# Stepwise edits to a minibinder against a Bacteroidales ferredoxin-domain protein

The target is a 4Fe-4S ferredoxin iron-sulfur binding domain-containing protein from Bacteroidales.

Target sequence: MSKDNDNYKGISRRDALKRMGLFIAGTATLSIPPALISCNKEKKKRIILYFTATGNSLYIARQLADENTELLSIPQMVKQNRHDFEADEIGIIYPIYGHMPPNMVRNFIKQARIKADYKFAVLTYGMLDFNAAELWNRISQKAGTKFDYINTLVMVDNWLPNFDMNEQMKMDKHIPEQVEKIKADLLKQRK

Starting minibinder sequence: PSIDEKLYYYLRVIDIDPEDIEAIEKALDLVSKLLKERPGNERLQDIYQSLSDIYDYVKDKRQ

The two are predicted to dock like this:
């Protein structure tokens, strides 16, 4: 959008954005940020597209985001009829449903035009990821997008707050270790 | 069952069928009630945002 008023339709500018810790929501205005990068060039702009019902994939997306990352909700992108995305790196994060992507994600990737030098996917699951990464690789390539990195991440019981159990984050699927491994992989642009 | 337990039930239903609009509506109502009790709970805020995004899509699709 040219910049006058995309704030009318884009991502919600309400208190939720302030509370998410991603300030300046109307903004992929990630002006020139400092280097996270060892290569000393321009800072890499990243878009993370996410889908989640229970919040697990959004939590992971937030853990992977830095000041140069724009988090975009796939349901919102579909609602806005937005299919073109361009950044230095583009990731997609969603939960595995029976080895498959959610229907909305599968339909989204068929219409998406993703331009990035590095494309990654992180698939969350509760019990078993079996061949979901391989299936995503096939589905996305058939749709015209090749992902350079596809990994899975186990989450416990979808860690729902209704049990008032911050203890579920301590239960041990080693979520912080998995997150740090993925961060390291992304930093190296592992394939 | 408590509001927390009801929310958990509907989140599981939605996890299996994220286009179940009635379950989404129930979950949104429950999350809204919990957010009145715990307005700074970031997890409930994330759930509310995520369900709202899905709800907007599913509602539009059914037209």
């Amino acid at each position: 959008m040219s910049k006058d008023n995309d704030n009318y339709k884009g991502i919600s500018r309400r208190d939720a954005l302030k509370r998410m810790g991603l300030f300046i929501a109307g903004t992929a205005t990630l002006s020139i940020p400092p280097a996270l990068i060892s290569c000393n060039k321009e800072k890499k702009k990243r878009i993370i597209l996410y889908f989640t019902a229970t919040g697990n994939s959004l939590y992971i997306a937030r853990q992977l985001a830095d000041e140069n990352t724009e988090l975009l909700s796939i349901p919102q992108m579909v609602k806005q009829n937005r299919h073109d995305f361009e950044a230095d790196e583009i990731g997609i994060i969603y939960p595995i449903y029976g080895h498959m992507p959610p229907n909305m994600v599968r339909n989204f990737i068929k219409q998406a035009r993703i331009k990035a030098d590095y494309k990654f996917a992180v698939l969350t699951y509760g019990m078993l990821d079996f061949n979901a990464a391989e299936l995503w690789n096939r589905i996305s390539q058939k749709a015209g997008t090749k992902f350079d990195y596809i990994n899975t991440l186990v989450m416990v019981d979808n860690w729902l707050p209704n049990f008032d159990m911050n203890e579920q984050m301590k239960m041990d699927k080693h979520i912080p270790e998995q997150v740090e491994k993925i961060k390291a992989d992304l930093l190296k642009q592992r394939k | 069952p408590s509001i927390d337990e009801k929310l958990y039930y509907y989140l599981r239903v939605i996890d299996i069928d994220p286009e179940d609009i009635e379950a989404i509506e129930k979950a949104l109502d429950l999350v809204s009630k919990l957010l009145k009790e715990r307005p700074g709970n970031e997890r409930l805020q994330d759930i509310y945002q995520s369900l709202s995004d899905i709800y907007d899509y599913v509602k539009d699709k059914r037209q």

All structures and binding outcomes described here are computed predictions rather than measurements.

## Step 1: Y57→V

Y57→V, in binder helix 3, makes predicted binding much stronger and is carried forward. The starting design cannot be placed reliably on the target, whereas the new valine settles against target P75, V78, K79 and M104. This largely nonpolar patch probably accommodates a compact aliphatic group more easily than a tyrosine ring.

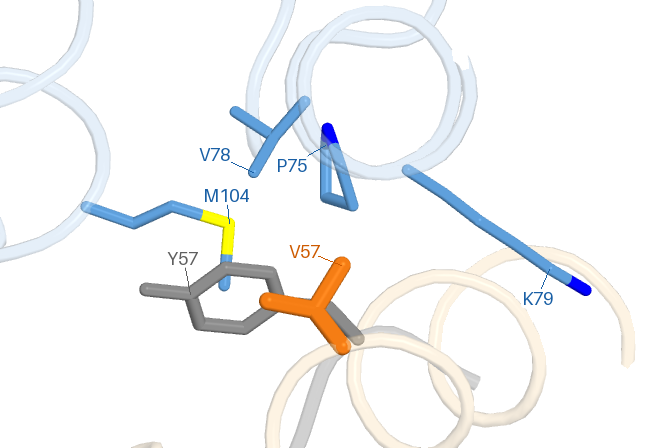
Y57→V beside target P75, V78, K79 and M104, with the old side chain in gray, the new one in orange and target residues in blue. In every panel, a dashed line is a polar contact in that particular model; the description keeps to bonds found in a majority of the models.

## Step 2: S50→H

Adding S50→H in helix 3 gives a better predicted binder, which becomes the best design so far. Serine lies against target T52 and A53; histidine keeps T52 and exchanges A53 for target Y50 and L58, suggesting that the ring covers surface beyond serine's reach. Helix 1 also adjusts: binder Y8 meets target T54, and binder L11 and I14 meet target A53, although binder D15 loses a hydrogen bond to target N158.

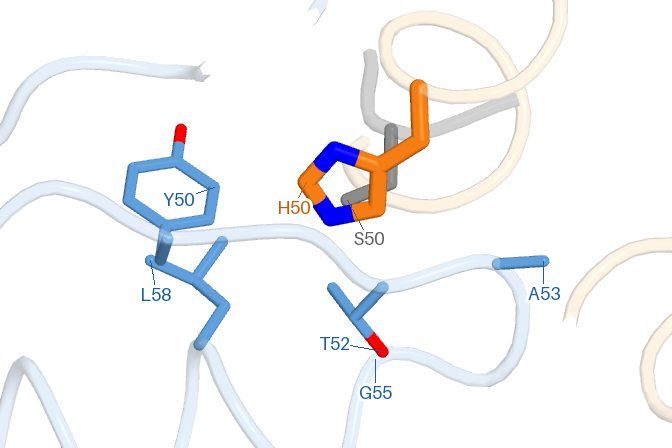
S50→H with target Y50, T52, A53, G55 and L58.

## Step 3: L51→F

With L51→F in helix 3, predicted binding is much weaker, and leucine is retained. The leucine has no persistent target contact. Phenylalanine reaches target A53, but binder L11 and I14 leave that residue and binder Y8 leaves target T54. The ring may gain its contact by crowding helix 1 away.

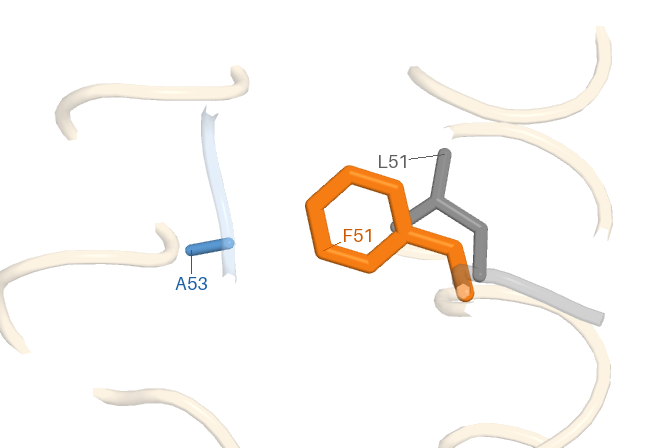
Binder L51→F next to target A53.

## Step 4: V57→I

V57→I is predicted to be neutral, so the best design so far keeps valine. Both side chains rest on target P75, V78, K79 and M104. The patch appears to tolerate one more carbon on a β-branched side chain without rewarding it.

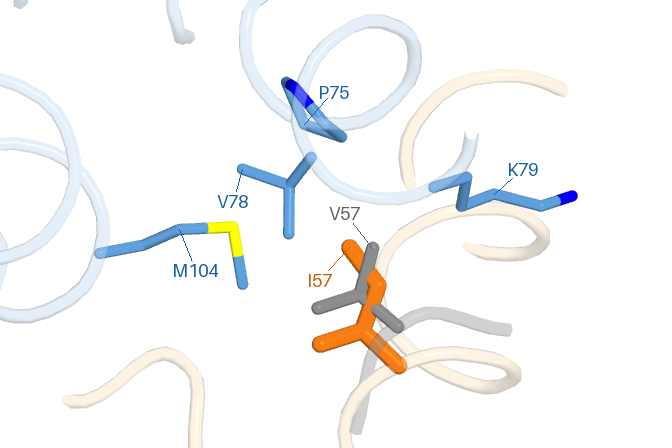
V57→I against target P75, V78, K79 and M104.

## Step 5: Y8→R

The helix 1 edit Y8→R yields a poorer predicted binder and is dropped. Tyrosine touches target T54, N158, W159 and F163, of which arginine keeps only N158 and W159. Binder R38 and N41 also lose hydrogen bonds to the target backbone. An aromatic ring plausibly suits this aromatic-rich target loop better than a flexible, charged chain.

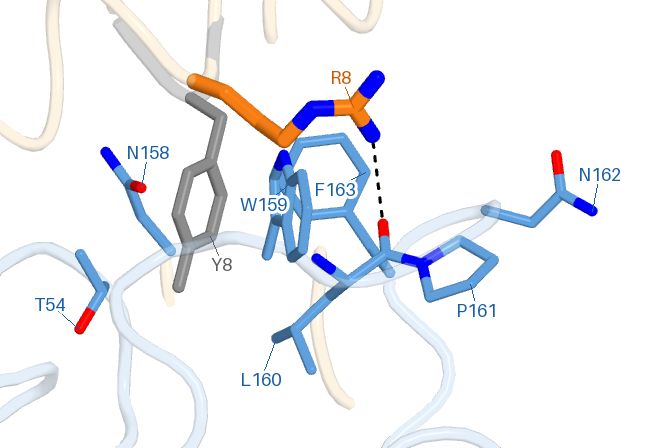
Y8→R with target T54 and the segment from N158 to F163.

## Step 6: L11→A

L11→A, also in helix 1, is predicted to be strongly deleterious and is not kept. Alanine touches target A53 and T54 just as leucine does, so the local partners do not explain the result. The shorter side chain may fill the interface less well, with effects farther off: binder D4 leaves target F163, and binder R38 and N41 lose their hydrogen bonds to the target N162 backbone.

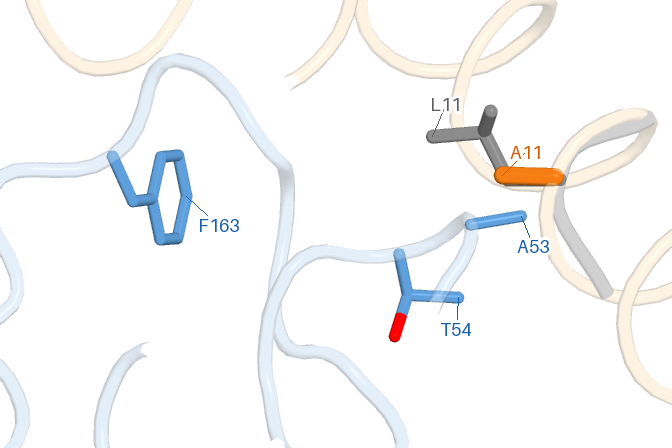
L11→A near target A53, T54 and F163.

## Step 7: E42→M and Q49→S

Together, the helix 3 edits E42→M and Q49→S make predicted binding much weaker, and neither is adopted. Binder position 42 has no stable target contact in either form, while serine gives up glutamine's marginal contact with target Q76. Elsewhere, binder Y8 and L34 separate from target T54 and F163, respectively. The effect may be indirect and cannot be assigned to either edit.

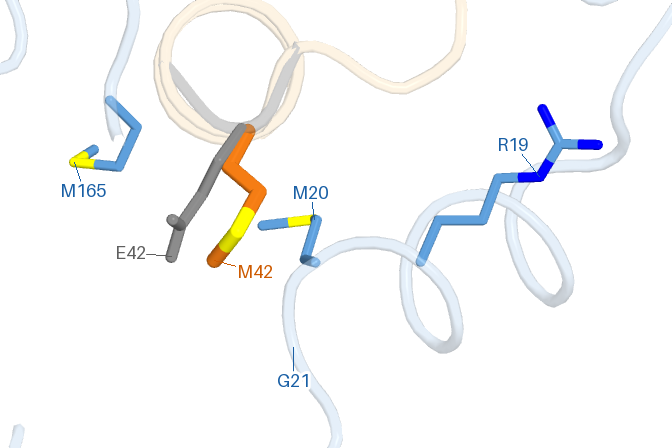
E42→M with target R19, M20, G21 and M165, the old binder superimposed on the new pose.

## Step 8: D56→P

D56→P in helix 3 produces a far poorer predicted binder and is discarded. Aspartate forms a salt bridge with target K79; with proline, no reliable binding arrangement emerges. Proline removes the charge and lacks the backbone NH needed for helical hydrogen bonding, so it may also distort the turn that presents binder V57.

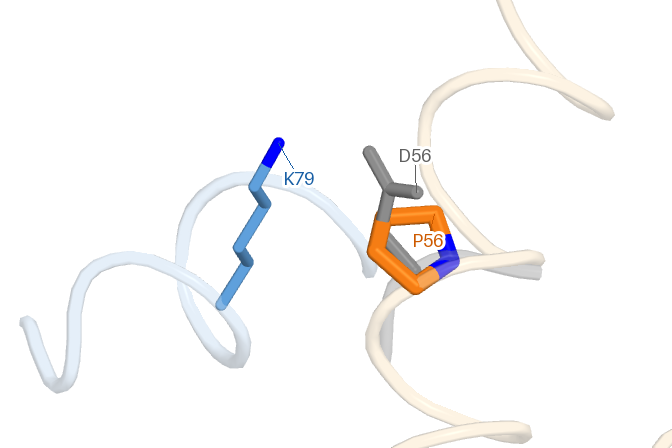
Binder D56→P beside target K79.

## Step 9: R43→F

Predicted binding is much weaker after R43→F in helix 3, so arginine stays. Arginine hydrogen-bonds to target N56 and the T54 backbone while lying along target G55, L160 and F163. Phenylalanine keeps only the F163 contact, and binder L34 and N41 lose theirs with that residue. The site seems to need arginine's combination of reach and hydrogen-bond donors.

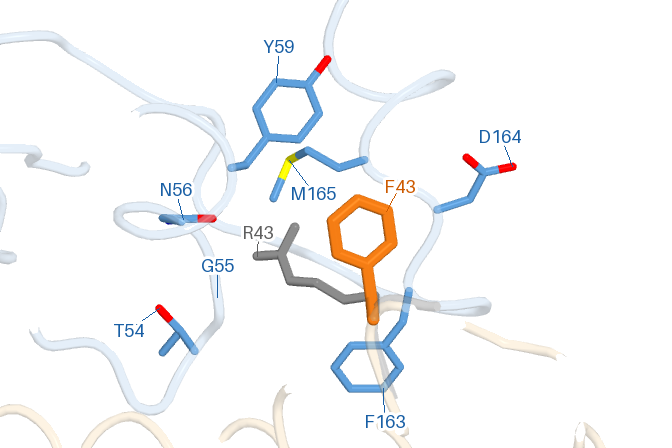
R43→F among target residues including T54, G55, N56 and F163.

## Step 10: D4→W

D4→W, early in helix 1, is predicted to be deleterious and is set aside. Aspartate touches target F163, and tryptophan extends this to target P161 and N162. However, binder R38 and N41 lose their hydrogen bonds to the target N162 backbone, and binder L34 leaves target F163. The bulky indole may compete with the binder's existing hold on this loop.

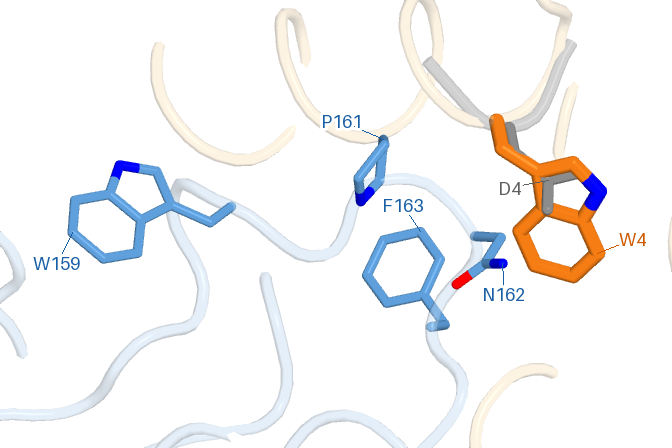
D4→W with target W159, P161, N162 and F163.

## Step 11: D56→E

The edit D56→E makes predicted binding weaker and is not carried forward. Both acids lie against target K79 and form a salt bridge with it, leaving no clear local explanation. Farther away, binder R38 loses its hydrogen bond to the target N162 backbone, and binder N41 no longer rests on target F163.

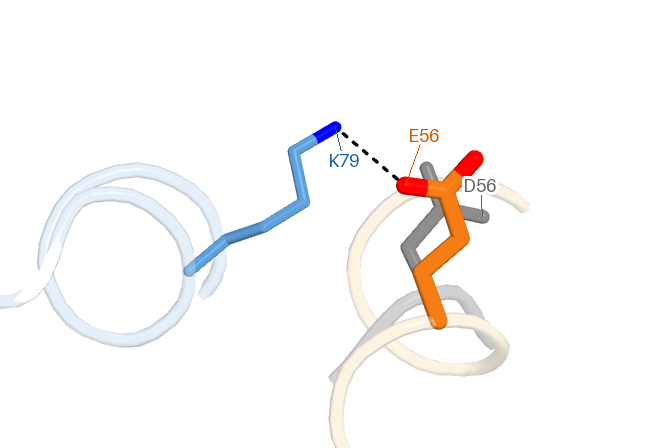
Binder D56→E beside target K79.

## Step 12: L7→D

L7→D in helix 1 gives a much poorer predicted binder, and leucine remains. Leucine sits against target F163, whereas aspartate finds no lasting partner. The binder shifts, and its D4, Y8 and L11 lose contacts with target F163, T54 and A53, respectively. A short, charged side chain is probably a poor substitute for nonpolar surface beside a phenyl ring.

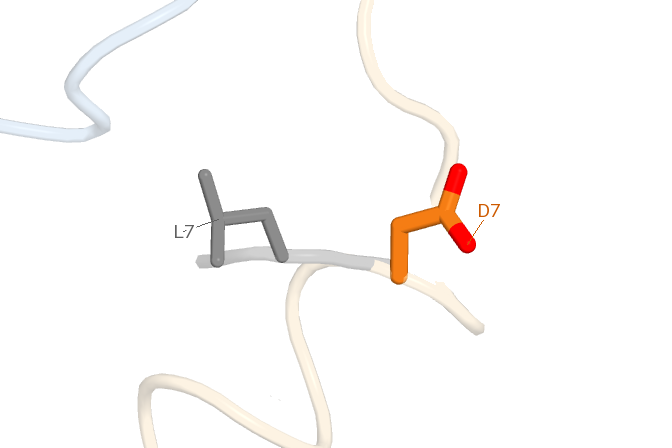
L7→D with the old binder superimposed on the new pose and no target residue near enough to draw.

## Step 13: D4→N and R38→F

Combining D4→N in helix 1 with R38→F in the loop before helix 3 is predicted to be deleterious; both are dropped. Binder D4 touches target F163 and binder R38 hydrogen-bonds to the target N162 backbone, but neither replacement engages the target consistently. Binder N41 also loses its hydrogen bonds to that target loop. A looser hold there may explain the result, though the two edits' shares are unknown.

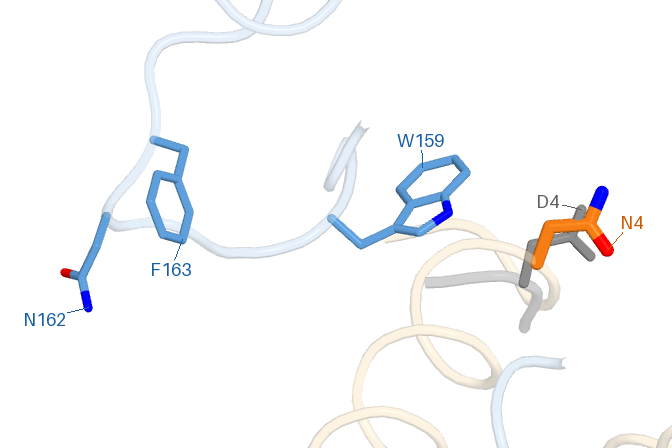
D4→N near target W159, N162 and F163.

## Step 14: P18→E

With P18→E, in the loop after helix 1, predicted binding is far weaker, and proline is kept. Proline nestles against target F51, P102 and M104. Glutamate stays on P102, meets target N103 and hydrogen-bonds to the N103 and M104 backbone, but leaves F51, while binder D4, Y8 and L11 lose contacts. The new bonds apparently cannot replace proline's nonpolar fit or its restraint on the loop.

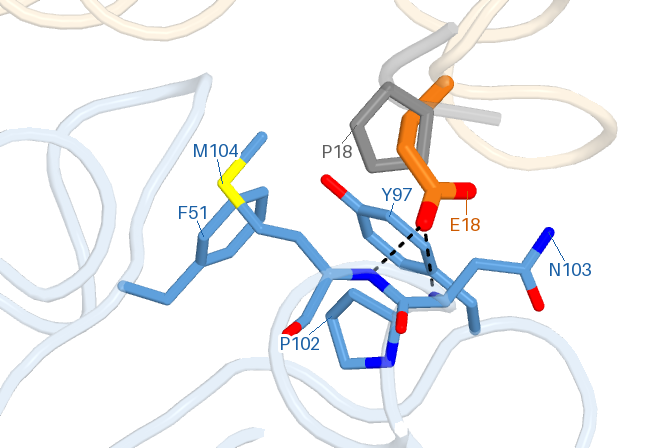
P18→E with target F51, Y97, P102, N103 and M104.

## Step 15: V57→F

V57→F is predicted to be strongly deleterious and is rejected. Valine's fit against target P75, V78, K79 and M104 gives way to a complex with no dependable placement. Tyrosine behaves similarly here while isoleucine is tolerated, which suggests that the patch lacks room for an aromatic ring.

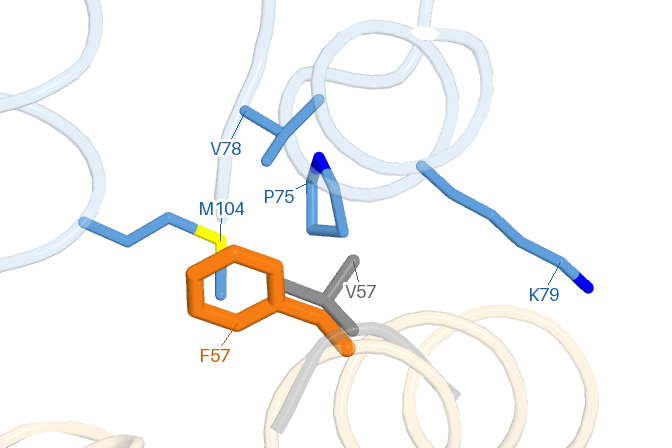
V57→F with target P75, V78, K79 and M104.

## Step 16: I47→K and Q49→H

The helix 3 pair I47→K and Q49→H makes a much poorer predicted binder and is not retained. Isoleucine lies against target T54 and F163; lysine instead hydrogen-bonds to the backbone of target A53 and T54. Histidine loses glutamine's glancing contact with target Q76, and binder D4 and L7 leave target F163. Disrupted packing around F163 is a plausible cause, but neither edit is tested alone.

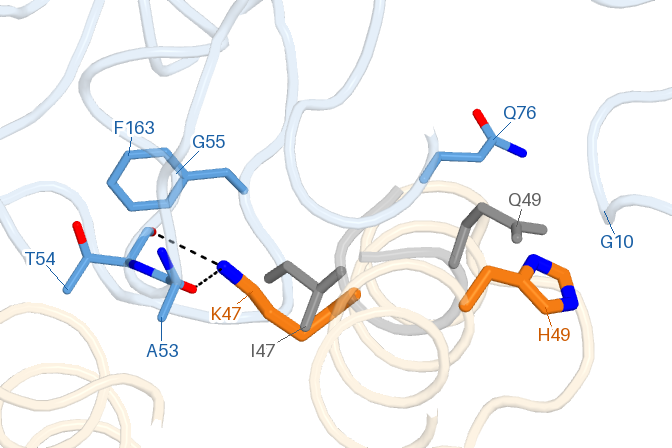
I47→K and Q49→H with target residues including A53, T54, Q76 and F163.

## Step 17: D15→E and I16→M

D15→E and I16→M in helix 1 together make predicted binding stronger, and both enter the best design so far. Aspartate already touches target A53, P95 and Y97 and hydrogen-bonds to Y97 and the A53 backbone. Glutamate preserves these interactions and adds hydrogen bonds to target T52 and to both the side chain and backbone of T54. Methionine, like isoleucine, rests on target Y97.

Glutamate's longer reach may outweigh losses elsewhere, including the bond from binder R38 to the target N162 backbone, but its contribution cannot be separated from methionine's.

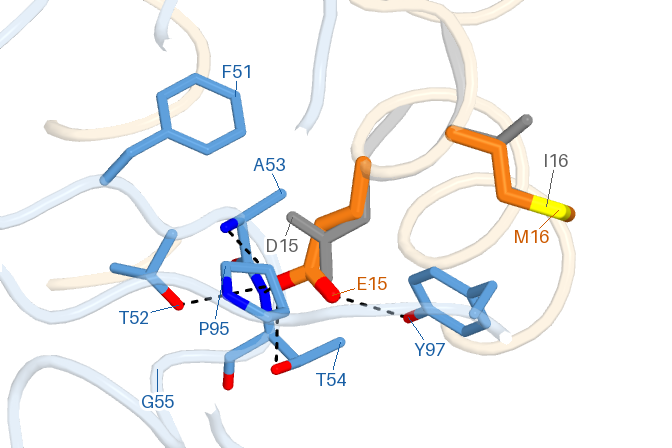
D15→E and I16→M with target residues including T52, A53, T54, P95 and Y97.

## Step 18: E15→P

Against the best design so far, E15→P is predicted to be deleterious, so glutamate stays. Proline gives up the hydrogen bonds to target T52, A53, T54 and Y97. The binder shifts, placing proline against target F51, Y97 and P102 with a backbone-to-backbone hydrogen bond to target N103, while binder P18 leaves target F51 and P102. This arrangement seems not to compensate for the lost polar network.

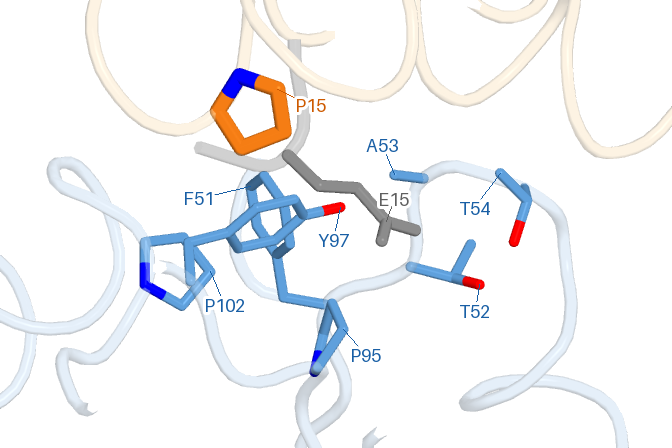
E15→P with target F51, T52, A53, T54, P95, Y97 and P102.

## The design with Y57→V, S50→H, D15→E and I16→M

The best design overall comes from step 17. It is a far better predicted binder than the start, and its interface is modelled with confidence.

Final sequence: PSIDEKLYYYLRVIEMDPEDIEAIEKALDLVSKLLKERPGNERLQDIYQHLSDIYDVVKDKRQ

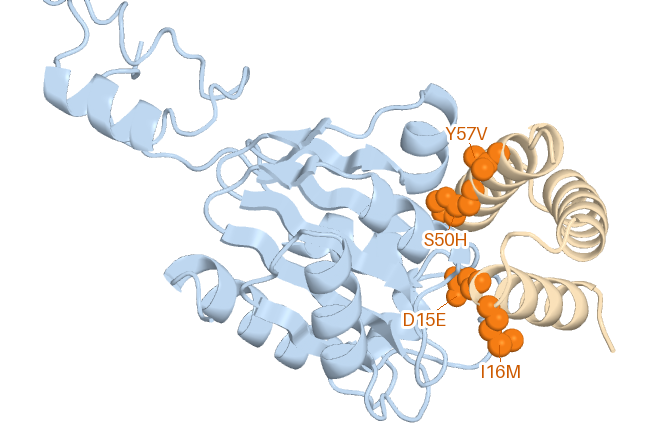
The whole final complex, with the target in pale blue, the binder in pale orange and side chains that differ from the start as orange spheres.

## What the predictions favor

Binder helices 1 and 3 carry most of the modelled interface. On helix 3, the predictions favor valine or isoleucine at 57 for the target patch around P75 and V78, aspartate at 56 opposite target K79, histidine over serine at 50 beside target T52 and L58, and arginine at 43 to hydrogen-bond with target T54 and N56.

On helix 1, they favor leucine at 7 against target F163, tyrosine at 8 by target W159, and leucine at 11 over target A53 and T54. Binder P18 suits the nonpolar surface of target F51, P102 and M104. With support from paired edits, they also favor binder E15 alongside M16, the acid bonding to target T52, A53, T54 and Y97, and a nonpolar binder I47 against target F163.

The predictions disfavor aromatic rings at binder position 57, phenylalanine at 43 or 51, tryptophan at 4, alanine at 11, proline at 15 or 56, glutamate at 56, and the charged replacements tried at 7, 8 and 18. Extra contacts at an edited residue do not ensure stronger predicted binding, particularly when the binder loses its hold elsewhere on the target loops around T54 and F163.